Student: How does a nanobody grip a surface where charged side chains, which prefer water, sit among greasy ones and exposed backbone? The target is a HTH luxR-type domain-containing protein from Bacteroidota.

Target sequence: MKKDTKWENITERELEVLDLLSRGYNSKAIAEQLFISPNTVEFHRRQLLKKTESRNIAELIGNAYRQGIL

Starting nanobody: QVQLVESGGGLVQAGGSLRLSCAASGFDLFLYTVGWYRQAPGKEREFVAAIRTIGGITYYADSVKGRFTISRDNAKNTVYLQMNSLKPEDTAVYYCAVVRAREPPSVSAALYWGQGTQVTVSS

The two are predicted to dock like this:
Amino acid sequence: MKKDTKWENITERELEVLDLLSRGYNSKAIAEQLFISPNTVEFHRRQLLKKTESRNIAELIGNAYRQGIL
Amino acid sequence: QVQLVESGGGLVQAGGSLRLSCAASGFDLFLYTVGWYRQAPGKEREFVAAIRTIGGITYYADSVKGRFTISRDNAKNTVYLQMNSLKPEDTAVYYCAVVRAREPPSVSAALYWGQGTQVTVSS
């Protein structure tokens, strides 16, 4: 198993958002599911992209699957 | 270098208890589903219990429900298996494993295995 330091700072809330993104939920649906605001969901999405150095949601999800996180 | 190290195995009388630990180094366990598996002599490795961070979901094999409890301490990067009411049938080498977070915690879902710790339950 390869060490990938990009994932070291991922929070539990960010993992929850990642999971729902991978199931096809948009920010509004994620916000409803997690009982948070859509703006908070957008913040988590940006943090996920930044921390994992992913260009977009599709690449983020692909990176997560390759790491075994999804 | 990544490592999973199991500890806490030993010899115990039927009806007794043991707590197994699975400590990780080189990666964060909370990113994954972490499972306990066991292999008795002459048998295939089988699932015992697993814990997933998302949703705080725990899974148990029917044979251990009500007797075993899996838990996690993220600060110590460690997962535990509390084994109560032990039976001779629980005798096995116990392995911890990291499994893909979304998949059912089958043996084939495992990404990385520890080296195992022996549990022996005498009658």

Tutor: It must cover the greasy parts without stranding polar groups. Every structure and binding effect here is computed, not measured. Numbering runs sequentially along each chain, and all changes are in the binder.

Student: Do Leu31→Val and Tyr32→Phe, in CDR1, leave affinity intact?

Tutor: No, predicted affinity drops. Neither this design nor the start settles into a reliable pose, so contacts cannot explain why.

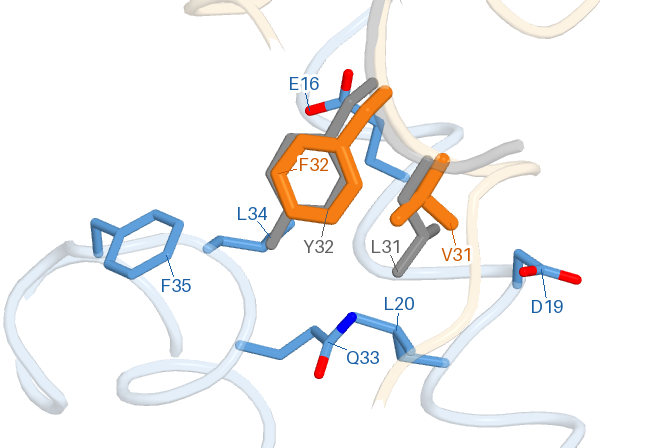
Leu31→Val and Tyr32→Phe near target Asp19, Leu20 and Phe35, with the old binder laid onto the new pose (old side chains gray, new orange, target blue). In every panel, a dashed line is a polar contact in that particular model; some don't hold up in repeat predictions, and the text doesn't count them.

Student: True or false: Asp28→Pro in CDR1 with Ser106→Thr in CDR3 would cost binding.

Tutor: False; predicted binding improves, making this the best design so far. A pose emerges, with Pro28 against target Glu8 and Thr106 making no lasting contact. Removing an acid beside a glutamate may help, though neither change is tested alone.

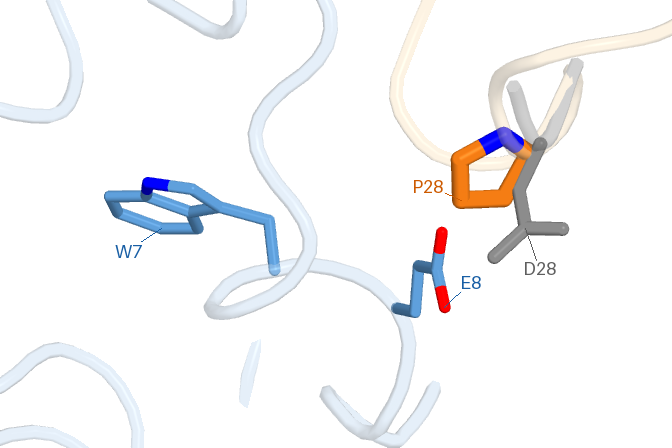
Asp28→Pro beside target Trp7 and Glu8.

Student: Building on that, how does binding shift with Phe30→Trp plus Ile54→Phe in CDR2?

Tutor: It shifts sharply downward in the prediction, and the pose becomes uncertain. Phe30 lay against target Thr11, Glu12 and Leu15, and Ile54 against Leu15 and Asp19. Either larger side chain could crowd that helix.

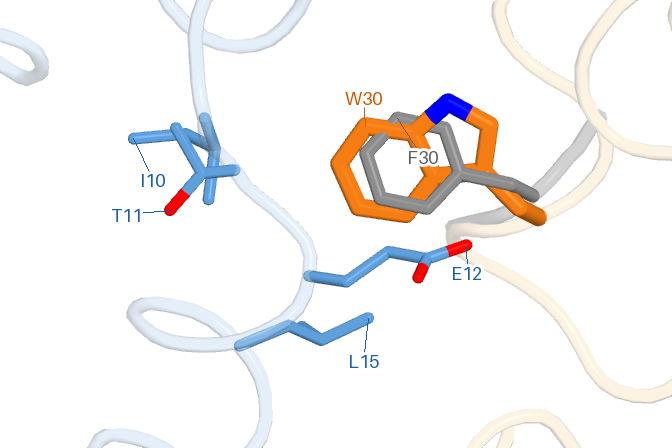
Phe30→Trp near target Thr11, Glu12 and Leu15.

Student: Is the variant with Tyr32→Trp and CDR3's Ala101→Val a stronger binder?

Tutor: No, it is predicted to be much weaker, with no dependable pose. Tyr32 nestled against target Met1, Gly68 and Ile69 and hydrogen-bonded to the Gln67 backbone, while Ala101 only grazed Gly68 and Ile69. Tryptophan may not fit there, but the blame cannot be divided.

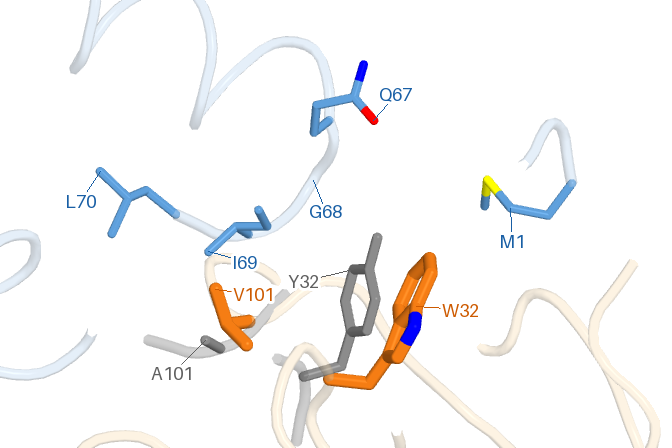
Tyr32→Trp and Ala101→Val near target Met1 and Gln67 through Leu70.

Student: How do Tyr32→Ala and Arg100→Tyr look for binding?

Tutor: Very poor; predicted binding falls steeply and the pose is lost. Alanine lacks Tyr32's ring and hydroxyl. Also gone is CDR3's Arg100, which touched target Gly68 and hydrogen-bonded to the Tyr65 backbone.

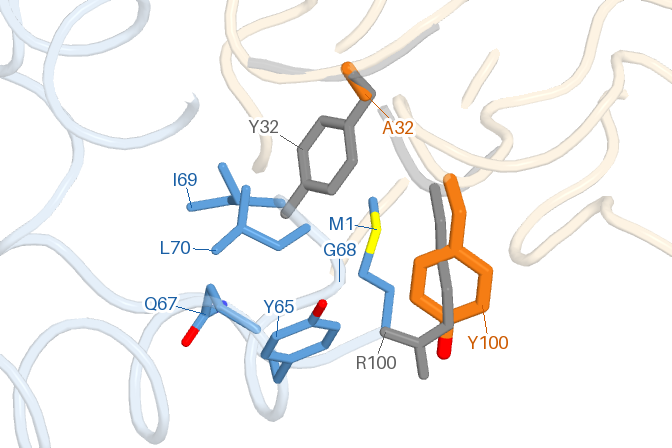
Tyr32→Ala and Arg100→Tyr, laid onto the earlier pose, near target Met1, Tyr65 and Gly68.

Student: Does affinity survive Pro28→Met with Tyr32→Asn?

Tutor: No, computed affinity drops greatly, leaving no clear pose. Methionine gives up proline's rigidity beside target Glu8, and asparagine is probably too short to replace tyrosine against Met1 and Ile69. Either could matter.

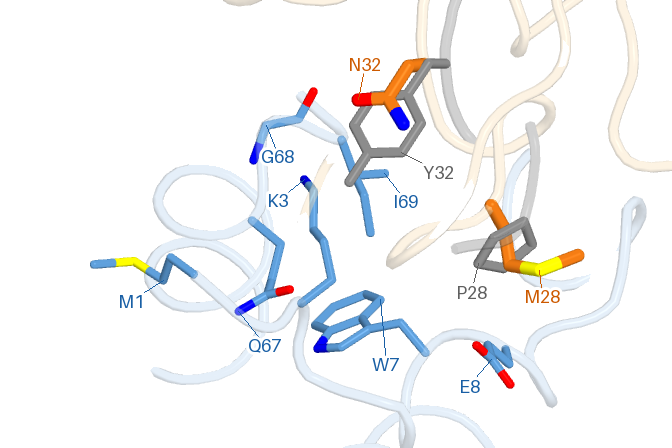
Pro28→Met and Tyr32→Asn near target Met1, Glu8, Gln67 and Ile69.

Student: True or false: Thr33→Asp in CDR1 would cost binding.

Tutor: True, a great deal of predicted binding is lost, along with the pose. Thr33 had no persistent target contact, so contacts do not explain this. Perhaps the added charge disturbs the binder's own loops.

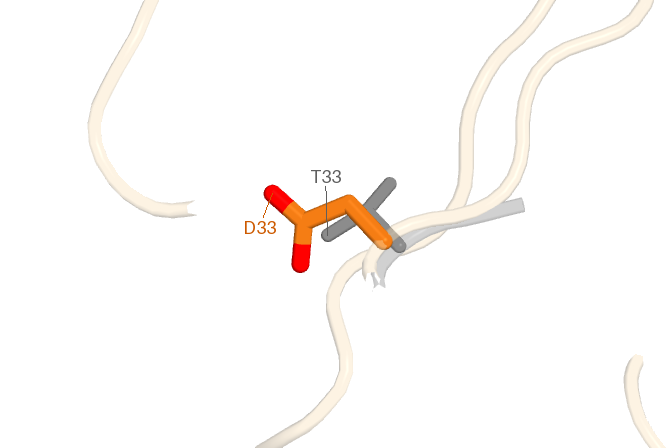
Thr33→Asp, with no target residue close enough to draw.

Student: Can you tell me how binding shifts with Arg100→Tyr alone?

Tutor: Downward, in the model, and the pose is again unreliable. Arginine's long, flexible hydrogen-bond donor probably reaches the target's Tyr65 backbone as a stiff ring cannot. The drop is smaller than when Tyr32→Ala accompanies it, suggesting that change does its own damage.

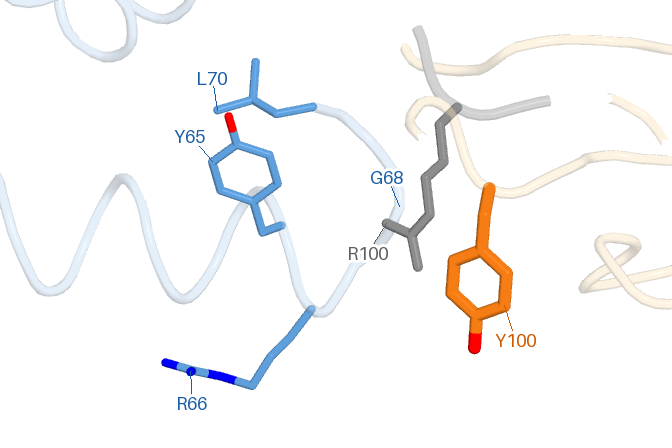
Arg100→Tyr near target Tyr65, Gly68 and Leu70.

Student: Is the Phe27→His variant stronger?

Tutor: No, it is a weaker binder by prediction, without a settled pose. Phe27, in CDR1, rested on target Met1, and a smaller, polar ring presumably suits that greasy side chain less.

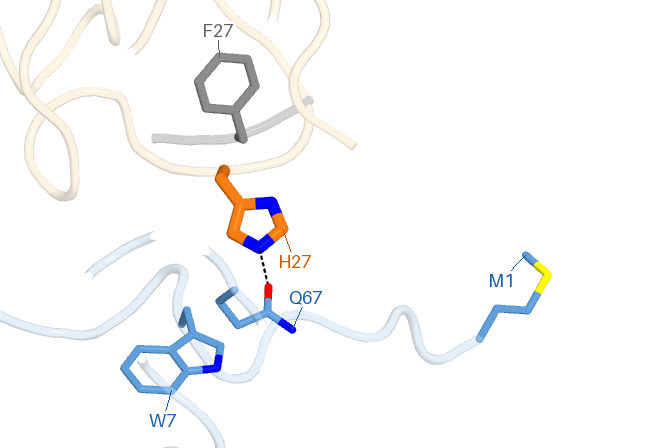
Phe27→His near target Met1, Trp7 and Gln67.

Student: How do Pro28→Ile and Arg102→Phe look?

Tutor: Poor; modelled binding deteriorates. CDR3's Arg102 formed a salt bridge with target Asp19 and hydrogen bonds to Ser22 and Tyr65, despite the like charge of nearby Arg23. Phenylalanine merely leans on Asp19 and Leu70. Ile28 keeps the Glu8 contact and adds a backbone hydrogen bond to target Asp4. Losing arginine's polar bonds may outweigh that, but the changes come together.

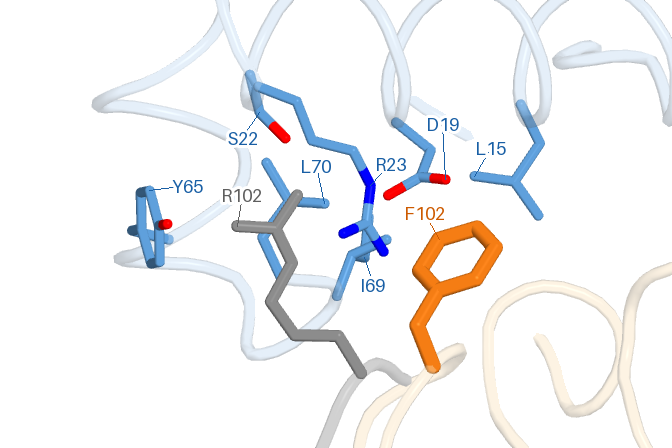
Arg102→Phe near target Asp19, Ser22, Arg23 and Tyr65.

Student: Does Leu111→Ile in CDR3 leave affinity intact?

Tutor: Yes, predicted affinity is about the same. A light touch on target Gly68 gives way to contact with Met1, while binder Asn74 loses its hydrogen bond to Glu12. The trade appears even, and Leu111 stays.

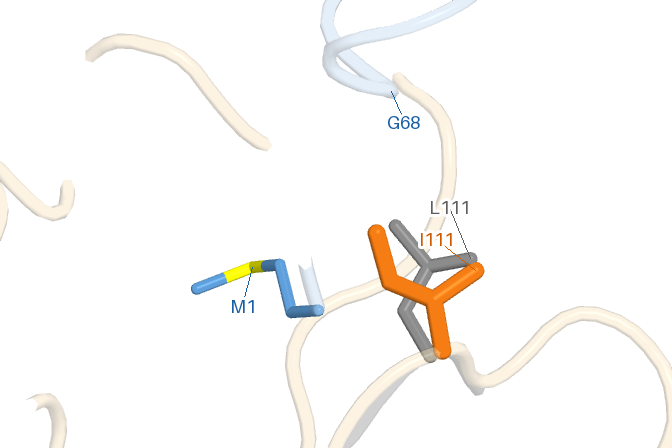
Leu111→Ile near target Met1 and Gly68.

Student: True or false: Gly26→Ala would cost binding.

Tutor: True, the computed binding declines. Gly26 brushed target Lys3, and alanine brushes Lys3 and Glu8, which hardly explains it. CDR1 may need glycine's backbone freedom.

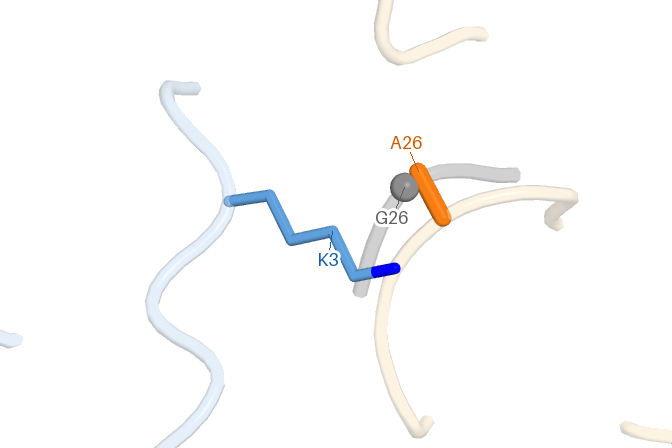
Gly26→Ala beside target Lys3.

Student: Which way does binding shift with Pro28→His?

Tutor: Downward, as predicted. Histidine keeps the contact with target Glu8 and hydrogen-bonds to its backbone, but binder Leu31 loses contact with Trp7. Proline may hold the loop in a shape worth more than an extra hydrogen bond.

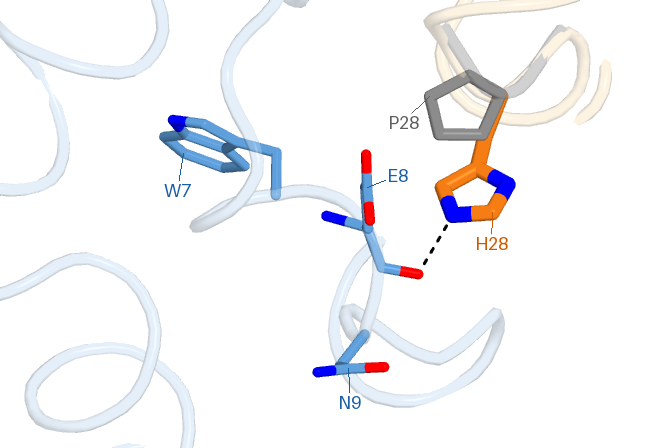
Pro28→His near target Trp7, Glu8 and Asn9.

Student: Is Phe30→Tyr a stronger binder?

Tutor: No, it is expected to be weaker. Tyrosine hydrogen-bonds to the target's Ile10 backbone and lies against Ile10 and Glu12, but gives up Thr11 and Leu15. Accommodating the hydroxyl seems to draw the ring off Leu15.

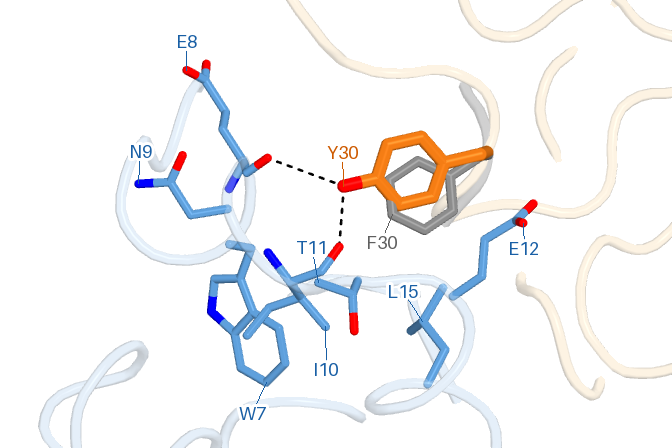
Phe30→Tyr near target Ile10, Thr11, Glu12 and Leu15.

Student: How does Ala101→Leu look?

Tutor: Very promising: predicted binding improves greatly, and this becomes the best design so far. Where alanine skimmed target Gly68 and Ile69, leucine reaches Leu15, and its backbone hydrogen-bonds to that of Ile69. Binder Arg100 also gains contact with Leu70, though Arg102 loses Leu70 and its bond to Tyr65. Leucine probably fills a greasy gap. Valine, tried only alongside Tyr32→Trp, is shorter and might not reach.

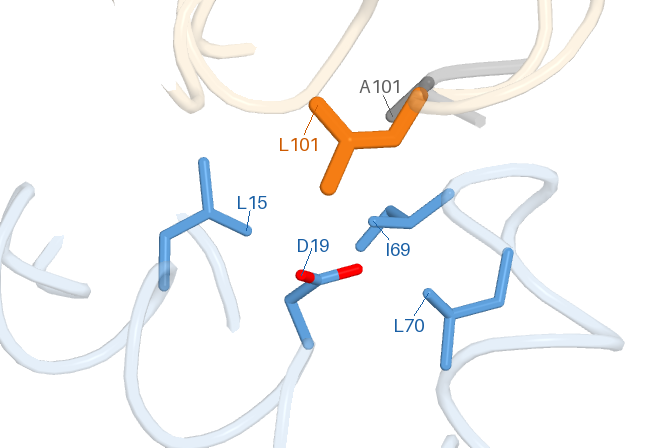
Ala101→Leu near target Leu15, Asp19, Ile69 and Leu70.

Student: With Leu101 in place, does Phe30→Leu leave affinity intact?

Tutor: Predicted affinity actually increases, so this is now the best design so far. Phenylalanine pressed against target Thr11, Glu12 and Leu15; leucine only skims those and Ile10. Lighter contact does not itself explain a gain, but given the tyrosine and tryptophan designs, this spot may prefer less bulk.

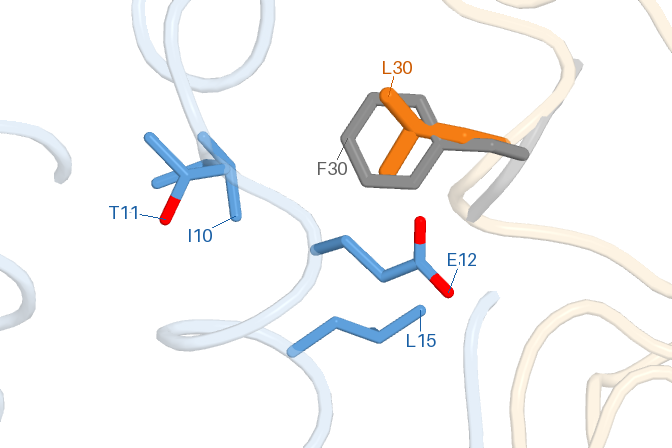
Phe30→Leu near target Ile10, Thr11, Glu12 and Leu15.

Student: True or false: Thr53→Asn in CDR2 would cost binding.

Tutor: True, the predicted loss is large. Threonine sat against target Glu12 and Leu15. Asparagine keeps Leu15 and hydrogen-bonds to the Ile69 backbone, but binder Leu101 loses Leu15, and Arg100 loses Gly68 and Leu70. The polar newcomer seems to displace CDR3.

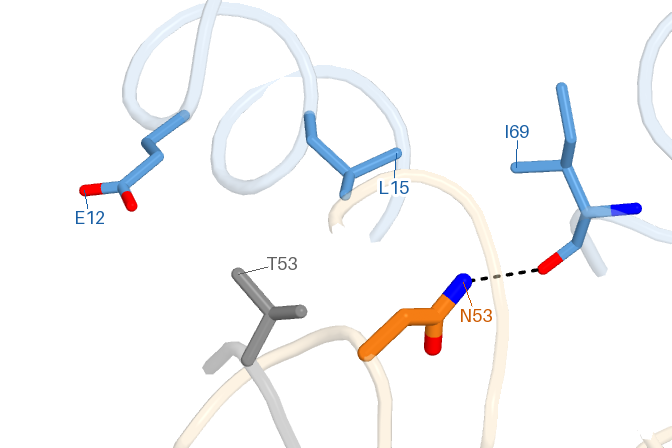
Thr53→Asn near target Glu12, Leu15 and Ile69.

Student: How does binding shift, if at all, with Tyr32→Leu?

Tutor: Far downward, in the prediction. Leucine retains target Met1 but loses Gly68, Ile69 and the hydrogen bond to the Gln67 backbone. This change stands alone, so it is the clearest sign that tyrosine's reach and hydroxyl matter, and every other design replacing Tyr32 also fares worse.

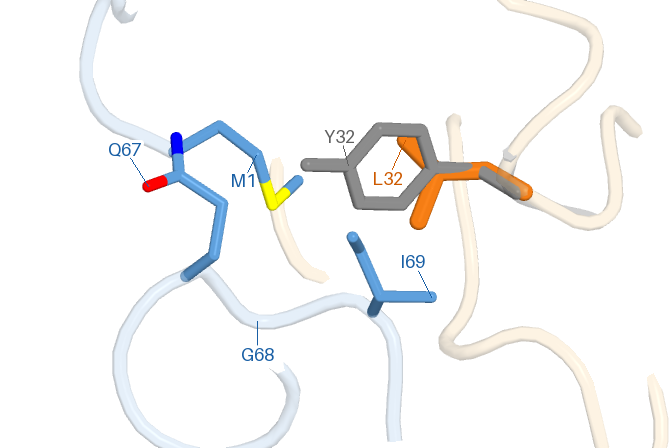
Tyr32→Leu near target Met1, Gln67, Gly68 and Ile69.

Student: Which design is best overall?

Tutor: The one carrying Asp28→Pro, Phe30→Leu, Ala101→Leu and Ser106→Thr. It is predicted to bind far better than the start, with a confidently modelled interface.

Final sequence: QVQLVESGGGLVQAGGSLRLSCAASGFPLLLYTVGWYRQAPGKEREFVAAIRTIGGITYYADSVKGRFTISRDNAKNTVYLQMNSLKPEDTAVYYCAVVRLREPPTVSAALYWGQGTQVTVSS

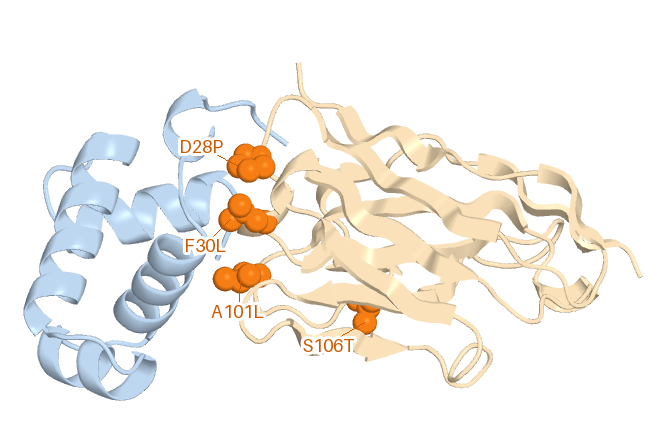
The final complex, target pale blue and binder pale orange, with side chains that differ from the start as orange spheres.

Student: So what does this target want from a binder?

Tutor: The predictions favor nonpolar cover for its greasy residues, with hydrogen bonds to its exposed backbone. Binder Leu101, Thr53 and Ile54 surround target Leu15, Leu31 meets Trp7, Ile10 and Ile69, and Phe27 and Tyr32 help cover Met1. Tyr32 bonds to the target backbone at Gln67, Arg100 at Tyr65 and Leu70, and Leu101 at Ile69. Arg102 supplies a positive charge for target Asp19.

In CDR1, they favor glycine at 26, proline at 28 and leucine over a ring at 30. They argue against histidine at 27, aspartate at 33, asparagine at 53, and replacing Tyr32 or either of those arginines. Above all, they discourage gaining a hydrogen bond at the expense of existing nonpolar contacts.